Client: My target is Replication factor A protein 3: MSDHQTPRVNASYVSNFTGQNVRIAGKVLQIHGNSATIDAQGTVAIQLDAGTHIKTVGNVVEVIGKVNGDQSIKELFSSDFGPNVELSAIEAVVQATHTYRELFYDAKQ

My starting nanobody is: EVQLVESGGGLVQAGESLRLSCAASGSVLNVDGMGWYRQPPGKQREGVAAIVEPKHHYYAESVKGRFAISKANAKNTVYLQMNSLRPEDTAVYYCKVTTQFVIYWGQGTQVTVSS

A model of the two together, with the target as the first chain:
């Protein structure tokens, strides 16, 4: 079966995906009621799901969700990777993905 | 209105399989995702698997390789195939459908895995 993944983003790319589903990983900064913020090379607000795995400030989480017009993300699924995760590898994938897309996008303008 | 009805739960031995079904009664429009959640005894509800539009599948780490989510568009039905069941999979399993405006939850179906 083909394993197609939702685009990986960080805070810098969220606005490019308004209305679309994205995959974002970051360290949990705050959890307040039905919302949280994560640090994914910038602060991103998450509208939490009732079954969220985003429960521990300081842990690294991954969110699959839909980008709202205000650039917050409505959680569709989440995972908790714990406190000791190397984010540099995730960021390298984000940069490679968006470098290729930017070249392709600009060529079509 | 829209109701989600789960079925397929029960008591099984470790290593066995179960298949859960969740059928929607009525029209569900503007679906962002469909999924399965579980609430183990004495614990909070947690995400197990999801189909996120257009057709991407996501799994909790504890079930990857053992569980598979699928859907039958013609019947408004989502499935969870649960293989190699373990006692820690014991929980009430809920289906969820998330739309642009409303989140629908099923009533839950009990899955019990004995050692």
């Amino acid at each position: 079966m083909s394993d197609h993944q939702t685009p990986r983003v960080n805070a810098s790319y969220v606005s490019n995906f308004t209305g679309q589903n994205v995959r974002i990983a970051g360290k949990v900064l705050q959890i307040h009621g039905n919302s949280a913020t994560i640090d994914a090379q910038g602060t991103v607000a998450i509208q939490l799901d009732a079954g969220t795995h985003i429960k521990t400030v300081g842990n690294v989480v991954e969110v699959i969700g839909k980008v709202n017009g205000d650039q917050s993300i409505k959680e569709l699924f989440s995972s908790d990777f714990g406190p000791n995760v190397e984010l540099s590898a995730i960021e390298a994938v984000v940069q490679a993905t968006h470098t290729y897309r930017e070249l392709f996008y600009d060529a079509k303008q | 209105e829209v109701q989600l009805v789960e079925s397929g739960g029960g008591l099984v031995q470790a290593g066995e399989s179960l298949r859960l079904s969740c059928a929607a009664s009525g029209s569900v429009l503007n679906v962002d995702g469909m999924g399965w959640y579980r609430q183990p005894p004495g614990k909070q509800r947690e995400g197990v698997a999801a189909i996120v539009e257009p057709k991407h599948h996501y799994y909790a780490e504890s079930v990857k390789g053992r569980f598979a989510i699928s859907k039958a568009n013609a019947k408004n039905t989502v499935y969870l195939q649960m293989n190699s069941l373990r006692p820690e999979d014991t929980a009430v399993y809920y289906c969820k459908v998330t739309t642009q405006f409303v989140i629908y939850w099923g009533q839950g179906t009990q899955v019990t895995v004995s050692s």

How does it sit on the target?

Consultant: It has no reliable predicted placement. All structures and binding outcomes here are computed, not measured. Numbering runs sequentially along each chain, without an antibody scheme, and residues belong to the nanobody unless we call them the target's.

Client: The first candidate has A50Y and E53Q in CDR2, where neither old residue has assignable contacts. Is the predicted effect on affinity positive, negative or null?

Consultant: Negative. The nanobody still finds no settled position, so contacts cannot explain the drop. The start remains the parent sequence, the best design so far.

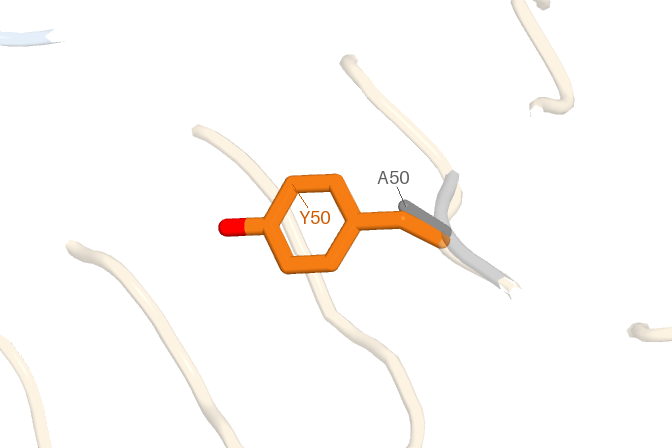
A50Y, with the old binder overlaid on the new pose, shows the old side chain gray and the new orange, with no target residue (otherwise blue) close enough to draw. In every panel, a dashed line is a polar contact in that particular model; the discussion ignores those that don't recur across predictions.

Client: Do E53D and H56E, in that same unplaced CDR2, improve predicted binding?

Consultant: Yes, and this becomes the parent sequence. A defined pose appears, with D53's backbone hydrogen-bonding to target N21. E56 lies against target Q5 and T6, hydrogen-bonds to that threonine's backbone and side chain, and forms a salt bridge with target R23. Its carboxylate seems suited to this polar patch, though either mutation could contribute.

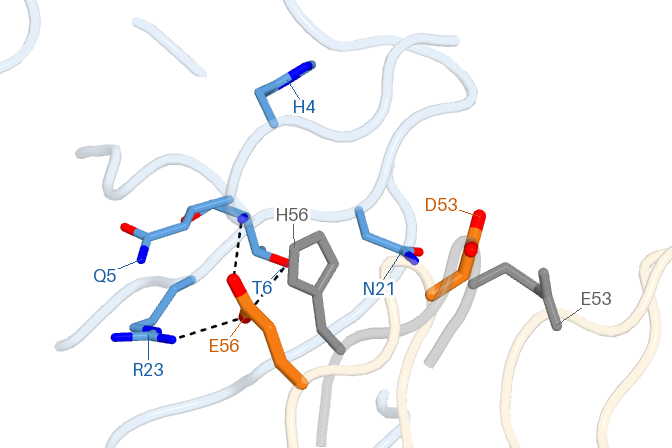
H56E and E53D with target H4, Q5, T6, N21 and R23.

Client: A50G changes an alanine resting on target F77, and E56I changes that glutamate. Is modelled complex formation favoured or disfavoured?

Consultant: Strongly disfavoured, with no dependable pose left. Glycine lacks the methyl that met the ring, and isoleucine's side chain cannot hydrogen-bond, so both may cost contacts.

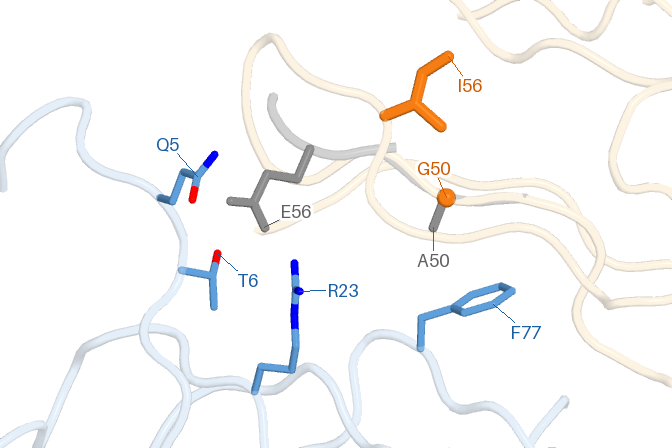
E56I and A50G, overlaid on the earlier pose, with target Q5, T6, R23 and F77.

Client: G33 in CDR1 has no steady contact, and Q100 in CDR3 grazes target K66 and K74. How should G33M with Q100E rank against the parent sequence in predicted binding?

Consultant: Above it, so both are kept. M33 brushes target L76, and E100 brushes target K74. Elsewhere, E46 and E61 gain packing against target H53 and F81 respectively, while D32 loses packing on target K66 and a salt bridge to target K74, and Y37 loses a hydrogen bond to target L76. These mixed changes offer no clear explanation.

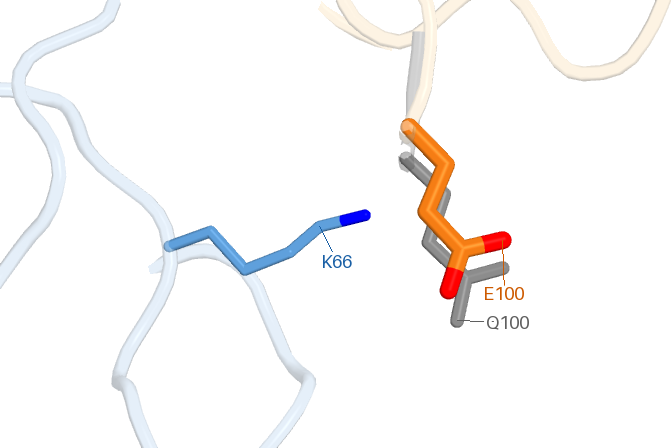
Q100E with target K66.

Client: M33L changes that light contact, and V52M changes a CDR2 valine lying against target I64 and L76. How is this candidate expected to bind compared with the parent sequence?

Consultant: About equally, so neither is kept. L33 and T98 now pack against target L76, while M52 moves to target N21. Gains and losses in packing may cancel.

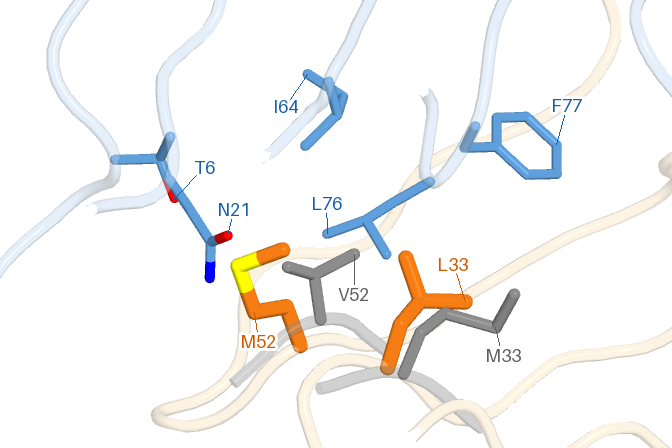
V52M and M33L with target T6, N21, I64, L76 and F77.

Client: A50 meets target F77, and T99 in CDR3 skims target K74. Is the computed effect of A50R with T99S on affinity positive, negative or null?

Consultant: Strongly negative, and the placement becomes uncertain. A long, charged arginine probably fits poorly where alanine met an aromatic ring, though T99S may contribute.

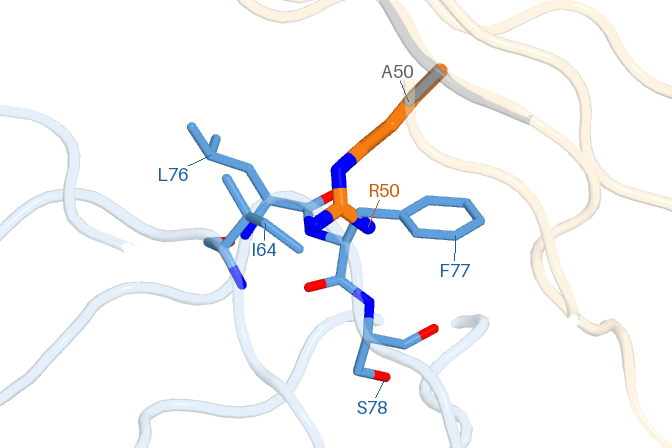
A50R, overlaid on the earlier pose, with target I64, L76, F77 and S78.

Client: Y58 in CDR2 lies across target R23, I64 and F77, and K96 in CDR3 forms a salt bridge with target D49. Do Y58I and K96S improve predicted binding?

Consultant: No, they make it far worse, leaving no credible pose. Removing a broad ring and a charge pair together probably takes away two anchors.

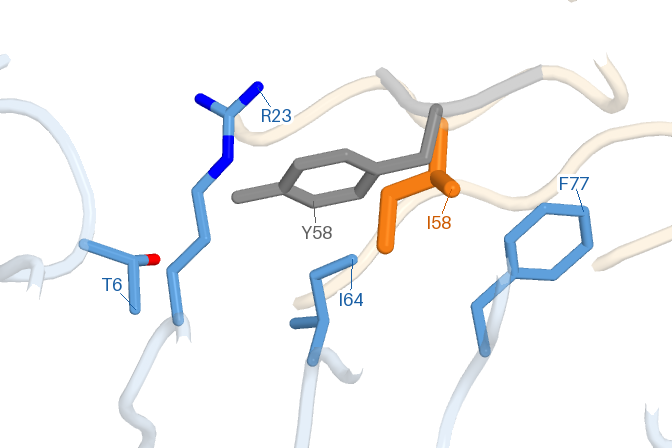
Y58I, overlaid on the earlier pose, with target T6, R23, I64 and F77.

Client: In CDR2, K55 pairs with target D3, while E56 touches target Q5 and hydrogen-bonds to target T6. Do K55H and E56S favour or disfavour the modelled complex?

Consultant: Neither, and the parent sequence stays. H55 has no lasting contact, and S56 only grazes target Q5 and T6. New hydrogen bonds from D53 to target T6 and from Y37 to the backbone of target L76 may compensate.

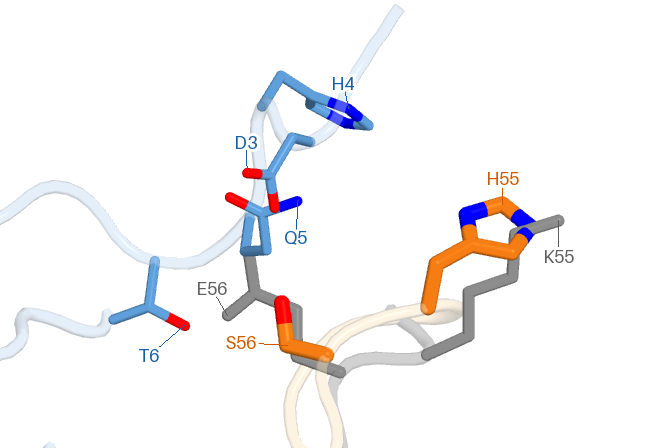
E56S and K55H with target D3, H4, Q5 and T6.

Client: E56Q changes the same hydrogen-bonding glutamate, and T99V changes the threonine skimming target K74. Where does this candidate rank in predicted binding?

Consultant: Below the parent sequence. Q56 retains only packing against target Q5, and V99 has no steady partner. Losing the hydrogen bonds to target T6, this time without a substitute there, is a plausible cause.

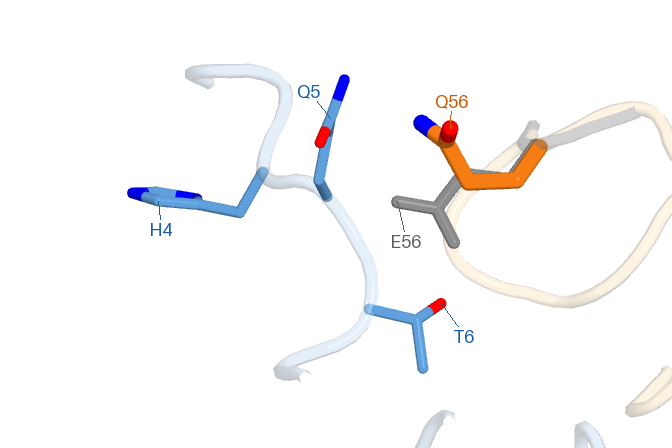
E56Q with target H4, Q5 and T6.

Client: V52 packs against target I64 and L76, and T98 in CDR3 lightly touches target K74 and L76. Describe the expected binding with V52P and T98R.

Consultant: It is expected to be much weaker than the parent sequence's. P52 keeps only target L76. R98 gains a salt bridge to target D49 but presses against positively charged target K74. Repulsion, lost packing and proline's backbone constraint may outweigh the new bridge.

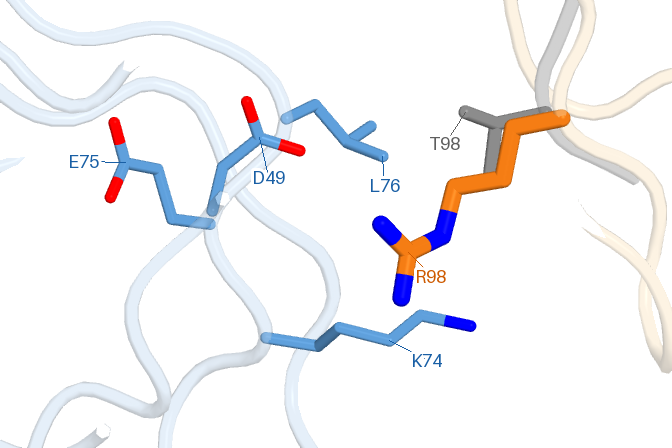
T98R with target D49, K74, E75 and L76.

Client: A50 rests on target F77, and Y59 in CDR2 grazes target F77 and S79. What sign does the predicted effect of A50D with Y59L on affinity have?

Consultant: Negative, by a wide margin, with no trustworthy placement. Burying a carboxylate against a nonpolar ring is probably costly, although Y59L's share is unknown.

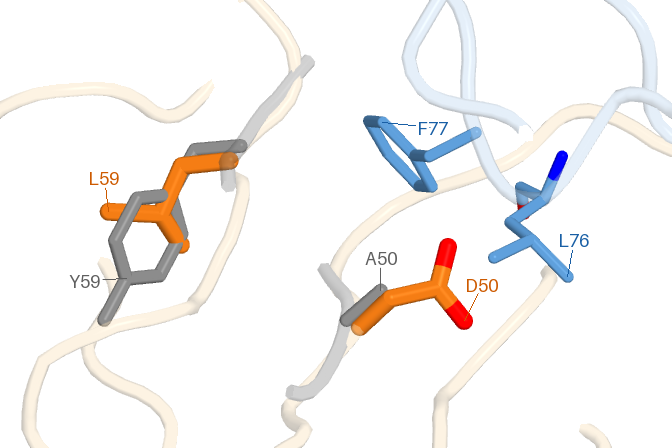
Y59L and A50D, overlaid on the earlier pose, with target L76 and F77.

Client: A50T and Y58N change two residues touching target F77, with Y58 also covering target R23 and I64. Do they improve modelled binding?

Consultant: No, they worsen it. Both new residues reach target F77, but N58 loses target R23 and I64. Asparagine seems too small to cover the ring's footprint.

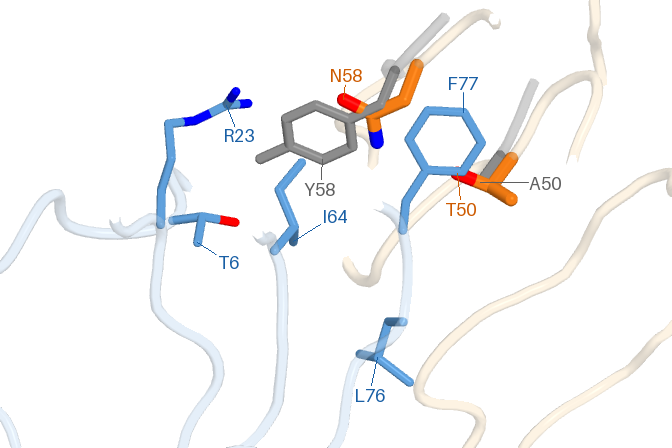
Y58N and A50T with target T6, R23, I64, L76 and F77.

Client: E56 hydrogen-bonds to target T6, and E100 brushes target K74. Is predicted complex formation favoured or disfavoured by E56L with E100K?

Consultant: Disfavoured. L56 touches target T6 without hydrogen bonds, and K100 has no stable contact. The missing bonds may matter, as may reversing a charge near a target lysine.

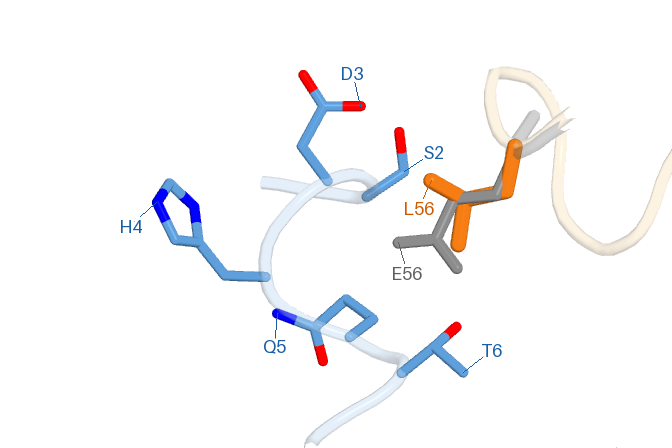
E56L with target S2, D3, H4, Q5 and T6.

Client: D32 in CDR1 forms a salt bridge with target K66 and touches target L76, while D53's backbone bonds to target N21. How does D32F with D53H rank in computed binding?

Consultant: Far below the parent sequence, with no settled pose. Losing the charge pair probably hurts, and histidine may also disturb CDR2.

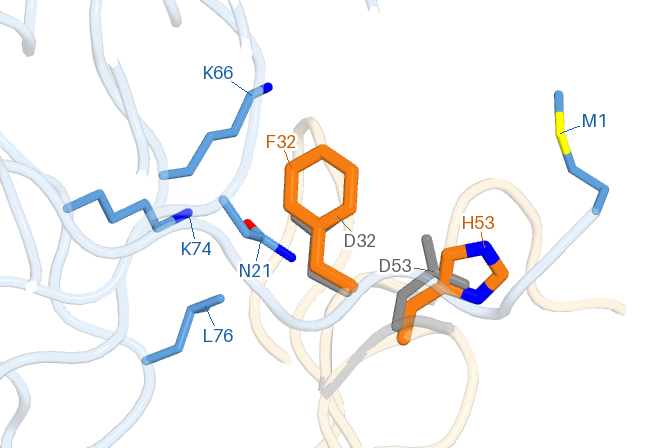
D32F and D53H with target M1, N21, K66, K74 and L76.

Client: D32Y and K55Y replace the salt-bridge partners of target K66 and D3 respectively. How is this candidate predicted to bind?

Consultant: More weakly than the parent sequence, in the prediction. Y32 leans on target K66, and Y55 has no steady contact. Neutral rings apparently do not make up for the charge pairs.

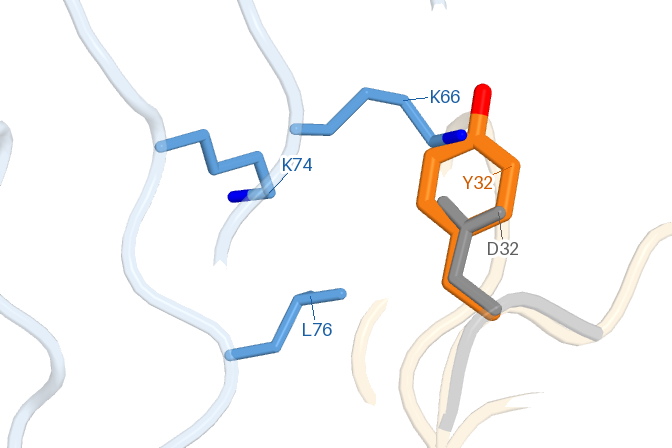
D32Y with target K66, K74 and L76.

Client: In CDR2, V52 sits against target I64 and L76, and P54 just reaches target S2. Is the modelled effect of V52L with P54N on affinity positive, negative or null?

Consultant: Positive, and both enter the parent sequence. L52 lightly touches target T6, N21, I64 and L76. N54 hydrogen-bonds to target T6 and the backbone of target H4. Its amide plausibly secures this loop as proline could not, though its effect is not isolated.

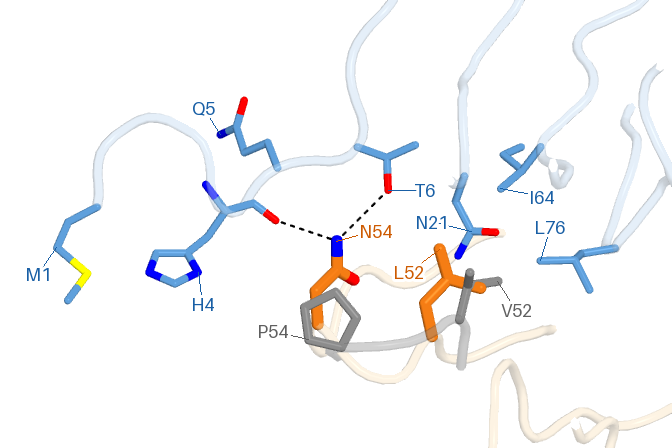
V52L and P54N with target H4, T6, N21, I64 and L76.

Client: Y58 still spans target R23, I64 and F77, and T98 grazes target L76. Do Y58H and T98I improve predicted binding?

Consultant: No, they make it much worse. I98 packs against target L76, but H58 keeps only target I64 and F77, and Y59 loses its backbone hydrogen bond to target S79. The smaller, more polar ring may seat this stretch less well.

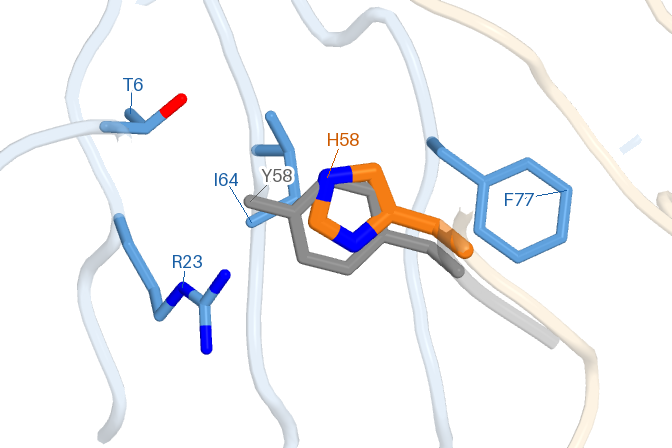
Y58H with target T6, R23, I64 and F77.

Client: A50L changes the alanine on target F77, and Y58F changes that same spanning tyrosine. Is the computed complex favoured or disfavoured?

Consultant: Disfavoured. L50 and F58 keep the same packing partners, so the contacts do not explain it. Leucine's bulk or the missing hydroxyl could be responsible.

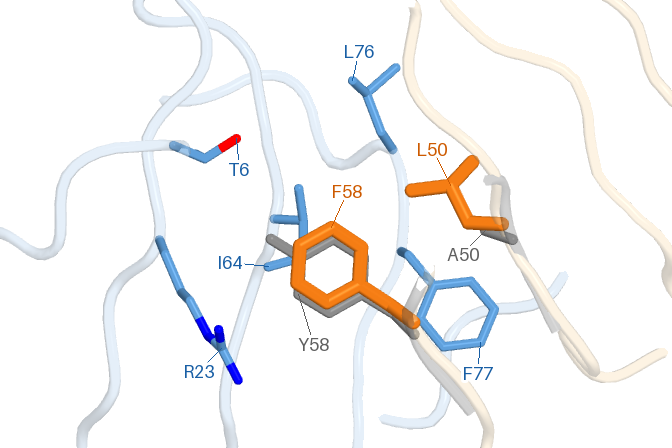
Y58F and A50L with target T6, R23, I64, L76 and F77.

Client: Which design comes out best overall?

Consultant: The one carrying G33M, V52L, E53D, P54N, H56E and Q100E. Its predicted binding is far better than the start's, with moderate confidence in the interface. Its sequence is: EVQLVESGGGLVQAGESLRLSCAASGSVLNVDMMGWYRQPPGKQREGVAAILDNKEHYYAESVKGRFAISKANAKNTVYLQMNSLRPEDTAVYYCKVTTEFVIYWGQGTQVTVSS

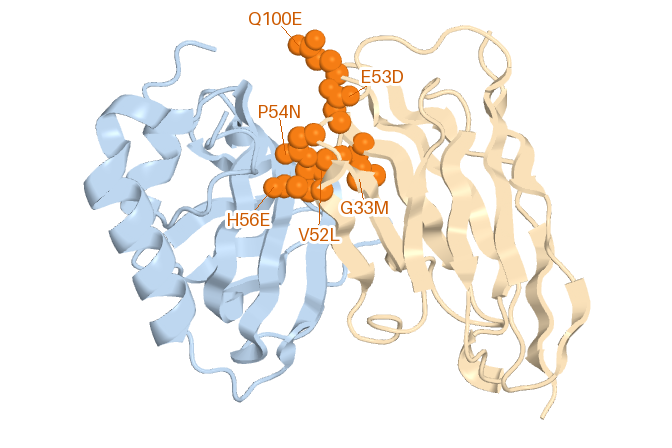
The whole final complex shows the target pale blue and the binder pale orange, with side chains that differ from the start as orange spheres.

Client: What does this target want from a binder?

Consultant: The predictions favour an interface led by CDR2. Against the target's strands, they favour a small alanine at 50 on target F77 and a tyrosine at 58 across target R23, I64 and F77, with nonpolar M33 and L52 near target L76. Against the target's N-terminal loop, they favour hydrogen-bonding side chains such as N54 and E56, especially toward target T6.

Around that core, D32 pairs with target K66, K96 pairs with target D49, and Y59's backbone bonds to target S79. The framework also takes part: Y37, E46, G47 and A60 meet the target loop at G51 and H53, and E61 rests on target F81.

The predictions argue against replacing A50 or Y58, putting nonpolar residues at 56 or aromatic ones at 32, removing K96's charge, and bringing positive charge near target K74. Since the mutations came in pairs, each single-position preference remains an inference.